The target is Pan189_27640, a bacterial protein of the UPF0235 family.

Target sequence: MSHFDWKDGDLHLRLKVVPRSSKDSIAGLLGDRLKVTITAPPVDGKANAHLIRWFAKLCGVPKSSVEVIAGETSRNKTIAIIGPQNLPSVLHLDDSAPARKHPTSHASRRWSPSLAYSARAS

Starting design, a three-helix minibinder of 74 residues: SEEEAERRLREVKAFRRDVMRNINQYRAANAGRMSEETKRQLNDVVSKIDNEPPDSPLFRRYLEEAVALLERLQ

Backbone model:
């Protein structure tokens, strides 16, 4: 089991979060998770907001490109990083190829999220 | 109703994911060759999206603004 997965060009990371630490750090692999320490307390979404800001900076994307998609109240969290621009070696991603895993490319190459919204969301 | 609000939030977050993916892809594909005006427009809309609560009525409008910008750039 890997600590990361690529879904539709987005990076999903499985984290083991150690809150209330003296510094933010990526402390390597712990089983099938990437161990991270954070200074934030583990309450009221502060740890999640901190992780979002931190990983957005690490991967060169805006905060809105990072979400906690599982484990919002758990030390075992999964985050999604949408369209990451940097892939620091500290994430241990094995140079594995991301976006070209899409089998049919014509649907993934066209700009489409607004099709539903421009036709109708208002 | 609370069920409707939760559904709308899920939908707008899915919309955000698509918008942000396209912005990030556009920036990556065009690094080093964007006009200063284009950089400013993208930065402005991203800042609005980053700083508005997703359950705010303005949030969806900012996503739509980003879509309009991306469509003009393509």

The site on the target includes Pro62, the helical stretch Lys63 to Ser65, the strand residues Asp10, Glu67 and Ile82, and Trp111 in another helix. Every structure and binding outcome here is computed rather than measured. Each candidate mutates the working design, the best binder so far, and is compared with it.

## Candidate 1

Problem: Leu70 in helix 3 rests against target Trp111. Does Leu70→Ile strengthen or weaken the predicted complex?

Solution: It weakens it greatly, leaving no reliable pose. Isoleucine branches next to the backbone, which may suit this helix less well than leucine does.

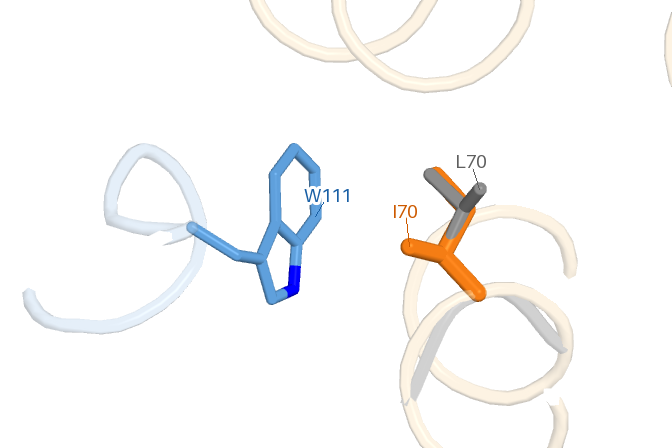
Leu70→Ile, overlaid on the earlier pose near target Trp111, with the old side chain gray, the new one orange and the target blue. These views use one predicted model apiece and draw its polar contacts as dashes; some don't hold up in repeat predictions, and the text doesn't count them.

## Candidate 2

Problem: In helix 1, Arg17 contacts target Glu67 and Ile82, and Asp18 grazes target Trp111. Suppose someone swaps in Arg17→Ile, Asp18→Tyr and Leu70→Val. Is that an upgrade for binding?

Solution: No, a large predicted downgrade, with no dependable placement. Losing Arg17's salt bridge to target Glu67 may contribute, but the three effects cannot be separated.

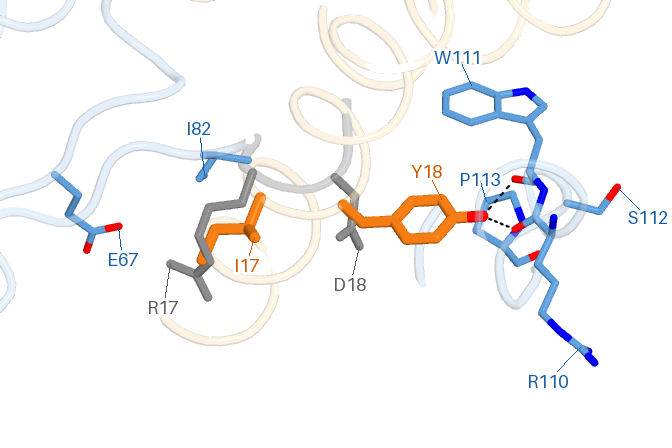
Arg17→Ile and Asp18→Tyr, with target Glu67, Ile82 and Trp111.

## Candidate 3

Problem: Val19 in helix 1 brushes target Trp111. Asp50 in helix 2 lies against target Lys63 and hydrogen-bonds to target Ser64's backbone and side chain. Would Val19→Phe with Asp50→Gln be considered affinity-maturing?

Solution: No, predicted affinity erodes sharply, and the pose is uncertain. Longer, neutral glutamine may fail to reproduce aspartate's bonds, though the bulky phenylalanine could also interfere.

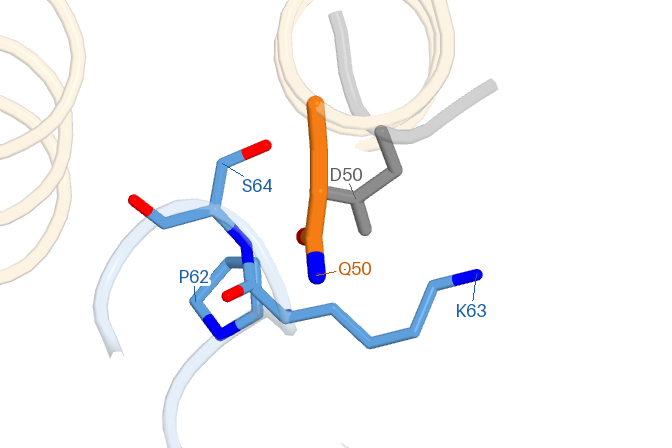
Asp50→Gln, overlaid on the earlier pose, with target Pro62, Lys63 and Ser64.

## Candidate 4

Problem: Arg21 in helix 1 forms a salt bridge with target Asp10 and touches target Ile82, while Glu71 in helix 3 skims target Trp111. Do Arg21→Tyr and Glu71→Asp make a weaker binder?

Solution: Yes, one predicted to be far weaker, with no settled pose. Tyrosine cannot replace the charge pair, which is one possible cause.

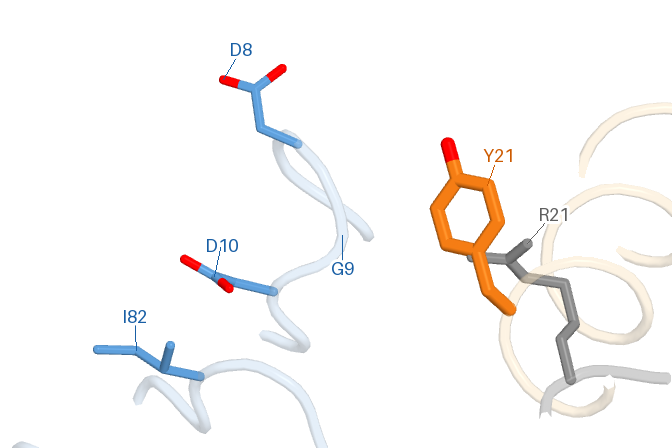
Arg21→Tyr, with target Asp8, Asp10 and Ile82.

## Candidate 5

Problem: Arg60 in helix 3 just reaches target Tyr117. Does Arg60→Ile, with Leu70→Thr and Glu71→Leu beside target Trp111, strengthen or weaken the complex?

Solution: The modelled complex weakens greatly and loses a defined pose. Threonine, like isoleucine, is β-branched and may disturb helix 3 at position 70, although its effect is not isolated.

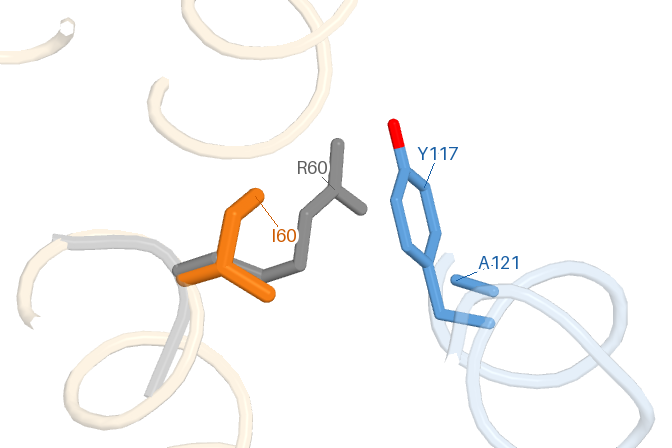
Arg60→Ile, overlaid on the earlier pose, with target Tyr117 and Ala121.

## Candidate 6

Problem: Suppose Asp18→Phe and Asp50→Gln replace the aspartates that respectively graze target Trp111 and bond to target Ser64. Is that an upgrade?

Solution: No, a steep predicted downgrade, without trustworthy contacts. Asp50→Gln is shared with candidate 3, which casts suspicion on it without clearing Phe18.

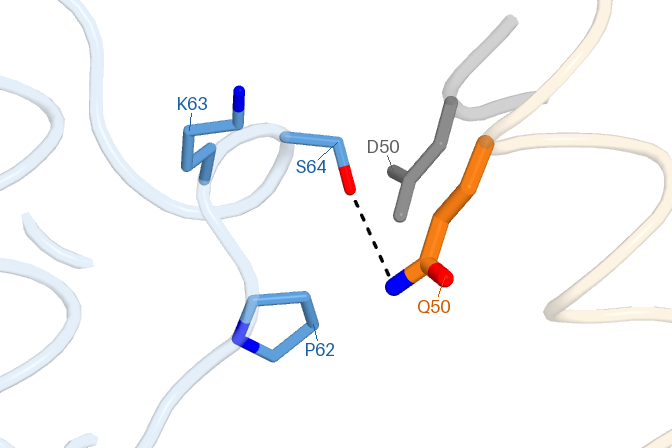
Asp50→Gln, with target Pro62, Lys63 and Ser64.

## Candidate 7

Problem: Val67 in helix 3 leans on target Trp111. Would Val67→Tyr, together with Asp50→Glu opposite target Ser64, mature affinity?

Solution: No, computed affinity falls heavily, and no clear pose emerges. Glutamate keeps the charge, so its extra length or the tyrosine's bulk may be responsible.

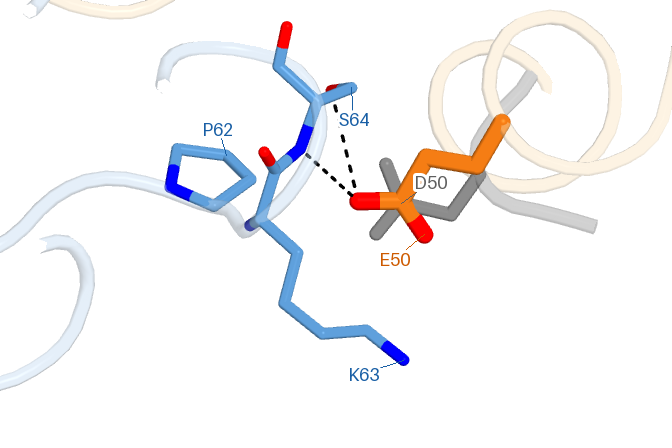
Asp50→Glu, with target Pro62, Lys63 and Ser64.

## Candidate 8

Problem: Does Asp50→Phe alone, at the contact with target Lys63 and Ser64, make a weaker binder?

Solution: Yes, much weaker in the prediction, which cannot place it reliably. A phenyl ring cannot make aspartate's hydrogen bonds. Together with the glutamine and glutamate candidates, this suggests that the position needs a short carboxylate.

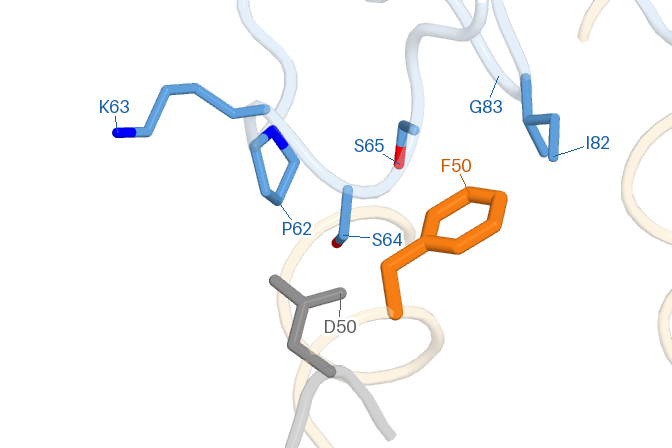
Asp50→Phe, with target Pro62 to Ser65.

## Candidate 9

Problem: Arg17 pairs with target Glu67 and lies against target Ile82. Does Arg17→Met strengthen or weaken the complex?

Solution: It weakens the predicted complex and leaves the pose in doubt. Methionine is long and flexible but uncharged, so the salt bridge probably matters.

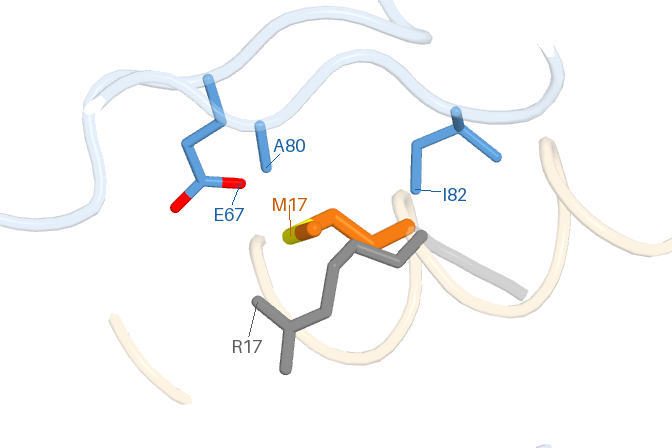
Arg17→Met, with target Glu67, Ala80 and Ile82.

## Candidate 10

Problem: In helix 1, Asn24 hydrogen-bonds to target Ser65 and the backbone of target Ile82, and Ala28 brushes target Gln85. Glu64 in helix 3 has no lasting target contact. Would swapping in Asn24→Arg, Ala28→Thr and Glu64→Leu be an upgrade?

Solution: No, a large predicted downgrade, with the interface unresolved. Arginine may fit poorly in asparagine's place, but any of the three could be responsible.

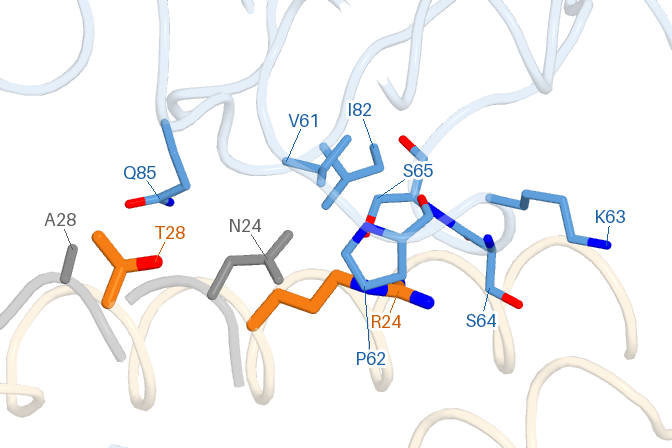
Asn24→Arg and Ala28→Thr, overlaid on the earlier pose, with target Ser65, Ile82 and Gln85.

## Candidate 11

Problem: Asn24 bonds to target Ser65 and Ile82, and Val67 touches target Trp111. Would Asn24→Tyr with Val67→Leu be considered affinity-maturing?

Solution: Yes, predicted affinity matures, and both mutations enter the working design. In a shifted pose, Tyr24 lies on target Gly83, Leu67 meets target Pro113, and Asp50 gains a hydrogen bond to target Lys63's backbone. Binder Arg16 loses its salt bridge to target Glu67, and Arg17 and Arg21 leave target Ile82. Glycine exposes backbone that a flat ring can cover, and proline offers leucine a nonpolar surface, so either mutation may help.

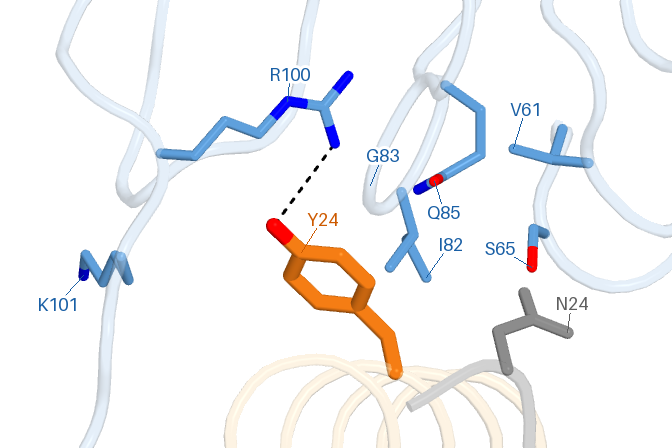
Asn24→Tyr, with target Ser65, Ile82 and Gly83.

## Candidate 12

Problem: Asp18 now rests on target Tyr117, while Leu70 has no stable target contact. Do Asp18→Val and Leu70→Val make a weaker binder?

Solution: Yes, far weaker as modelled, with no convincing pose. Valine favors helices poorly, so the damage may lie in the binder's own fold.

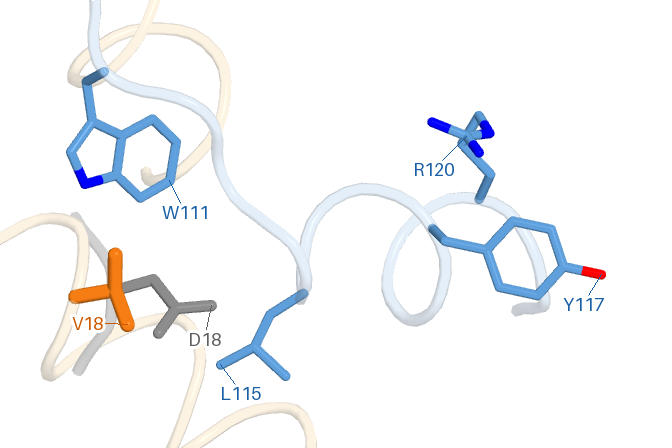
Asp18→Val, with target Trp111, Leu115 and Tyr117.

## Candidate 13

Problem: Neither Arg60 nor Leu70 consistently touches the target now. Do Arg60→Thr and Leu70→Val strengthen or weaken the complex?

Solution: They greatly weaken the predicted complex, whose pose becomes uncertain. Direct contacts do not explain this, but two β-branched residues may unsettle helix 3.

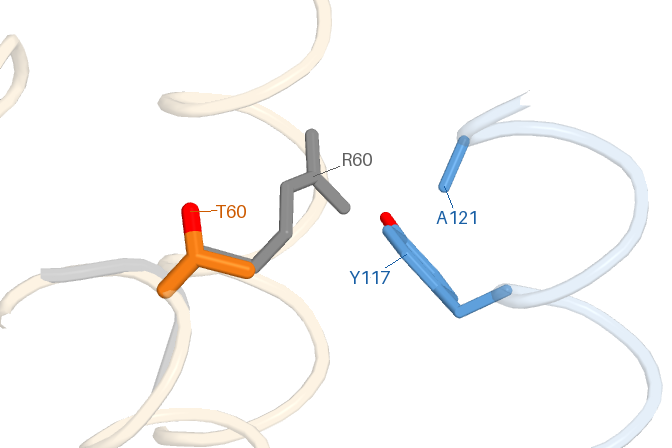
Arg60→Thr, overlaid on the earlier pose, with target Tyr117 and Ala121.

## Candidate 14

Problem: Arg27 in helix 1 has no regular partner on the target. Suppose someone swaps in Arg27→Met. Is that an upgrade?

Solution: No, a predicted downgrade. The pose shifts, Met27 meets target Trp111 and Pro113, and binder Arg16 and Arg17 regain target Glu67 and Ile82 respectively. These added contacts do not explain the decline.

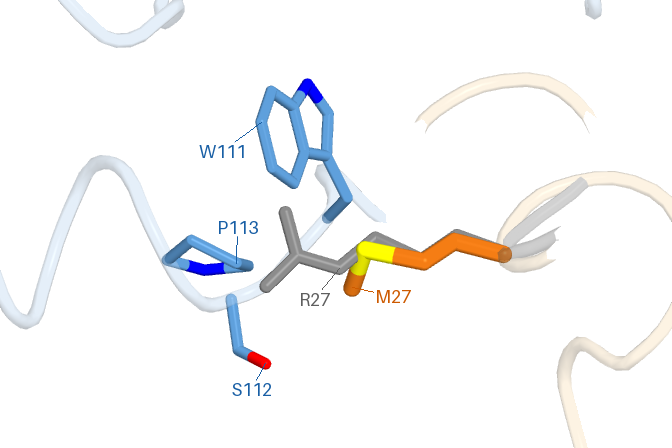
Arg27→Met, with the old binder overlaid on the new pose near target Trp111 and Pro113.

## Candidate 15

Problem: Asp18 sits against target Tyr117. Would Asp18→Glu count as affinity-maturing?

Solution: Yes, computed affinity rises, and Glu18 joins the working design. It only grazes target Arg109 and Leu115, but the pose shifts and binder Arg21 gains a hydrogen bond to target Asp8's backbone. The benefit may therefore be indirect.

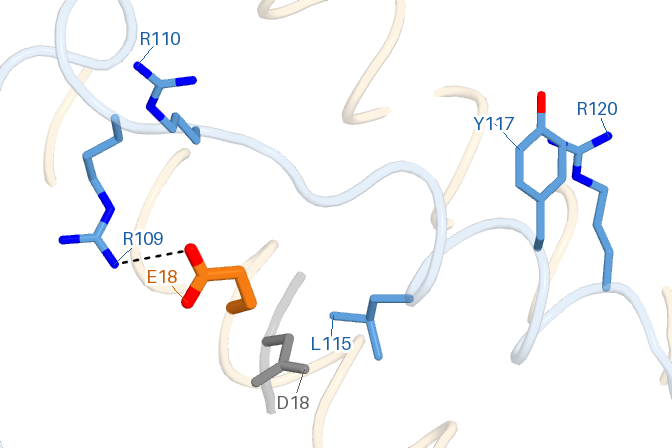
Asp18→Glu, with target Arg109, Leu115 and Tyr117.

## Candidate 16

Problem: Tyr24 covers target Gly83, Glu71 has no persistent contact, and the binder's terminal Gln74 skims target Trp111. Do Tyr24→Phe, Glu71→Arg and Gln74→Phe make a weaker binder?

Solution: Yes, one expected to be far weaker. In a shifted pose, Phe24 still covers target Gly83, while Arg71 and Phe74 press on target Trp111 and binder Asn22 hydrogen-bonds to it. Arg21 loses its bond to target Asp8, but the contacts do not clearly explain so large a drop.

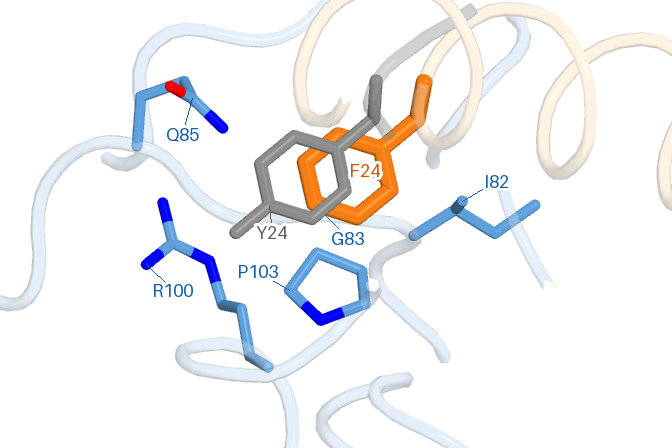
Tyr24→Phe, with target Ile82, Gly83 and Gln85.

## Candidate 17

Problem: Ala14 in helix 1 makes no sustained target contact. Does Ala14→Arg strengthen or weaken the complex?

Solution: It does neither appreciably in the prediction, and is not kept. Arg14 also finds no steady partner. The pose shifts and Arg21's bond to target Asp8 disappears, suggesting that this bond is dispensable.

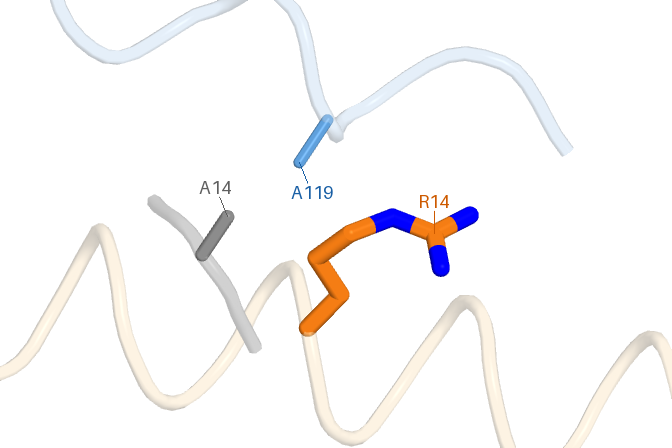
Ala14→Arg, with target Ala119.

## Candidate 18

Problem: Arg27, Glu36 and Glu71, one in each helix, all lack stable target contacts. Would swapping in Arg27→Met, Glu36→Pro and Glu71→Lys be an upgrade?

Solution: Yes, a predicted upgrade, and all three enter the working design. The binder adopts a different pose, with Met27 against target Trp111, while Pro36 and Lys71 have no lasting contacts. Methionine suits an aromatic face, but the same mutation hurts in candidate 14, so any benefit probably depends on its companions or on Glu18.

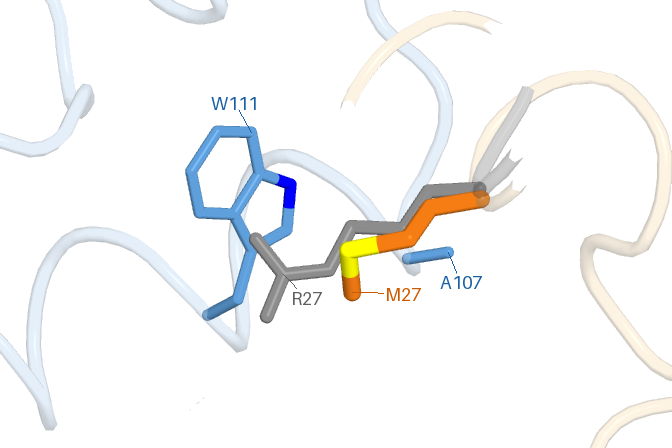
Arg27→Met, with the old binder overlaid on the new pose near target Ala107 and Trp111.

## Candidate 19

Problem: Tyr24 now touches target Ile82, Gly83 and Trp111, while Ala28 and helix 2's Asp44 have no regular partners. Would Tyr24→Asp, Ala28→Arg and Asp44→Glu mature affinity?

Solution: No, predicted affinity stays about flat, and the working design stands. In a shifted pose, Asp24 only brushes target Ile82, Gly83 and Gln85, Arg28 nears the like-charged target Arg100, Glu44 remains free, and binder Met20 leaves target Trp111. The contacts do not explain why this costs so little.

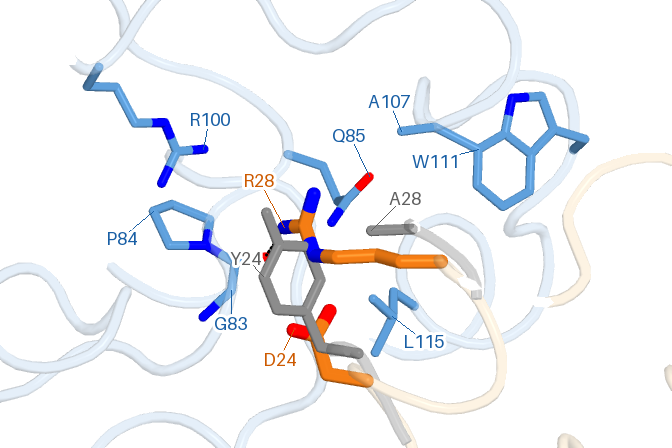
Tyr24→Asp and Ala28→Arg, with target Gly83, Gln85, Arg100 and Trp111.

## What the target wants

The best design is candidate 18, predicted to bind far better than the start and modelled with a confident interface. It carries Asp18→Glu, Asn24→Tyr, Arg27→Met, Glu36→Pro, Val67→Leu and Glu71→Lys.

Final sequence: SEEEAERRLREVKAFRREVMRNIYQYMAANAGRMSPETKRQLNDVVSKIDNEPPDSPLFRRYLEEALALLKRLQ

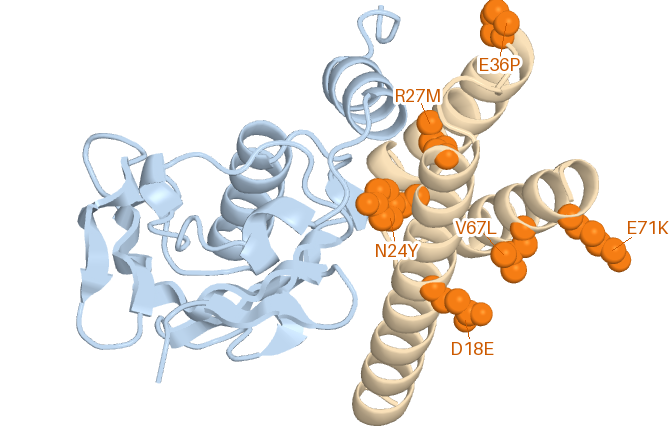
The final complex, with the target pale blue, the binder pale orange and side chains that differ from the start as orange spheres.

The predictions favor an interface carried by helices 1 and 2. Binder position 50 calls for a short carboxylate, which hydrogen-bonds to the backbone of target Lys63 and Ser64 and to the latter's hydroxyl. Positions 17 and 21 favor arginines, paired with target Glu67 and Asp10 respectively, while binder Arg16 rests on target Ser64.

Nonpolar packing completes the modelled interface. Binder Met20 and Val46 meet target Pro62 and Trp111, Met27 adds to the cover of that tryptophan, and Tyr24 spans target Ile82, Gly83 and Trp111. Positions 24 and 27 depend on context, since one combination tolerates Asp24 and Met27 is unfavorable when introduced alone.

The predictions argue against enlarging Asp50, removing Arg17's charge, or replacing Leu70 with a β-branched residue, even when it lies outside the interface. Position 18 favors glutamate, and hydrophobic residues there appear only in poorly performing combinations. Extra contacts with target Trp111 do not by themselves ensure stronger predicted binding.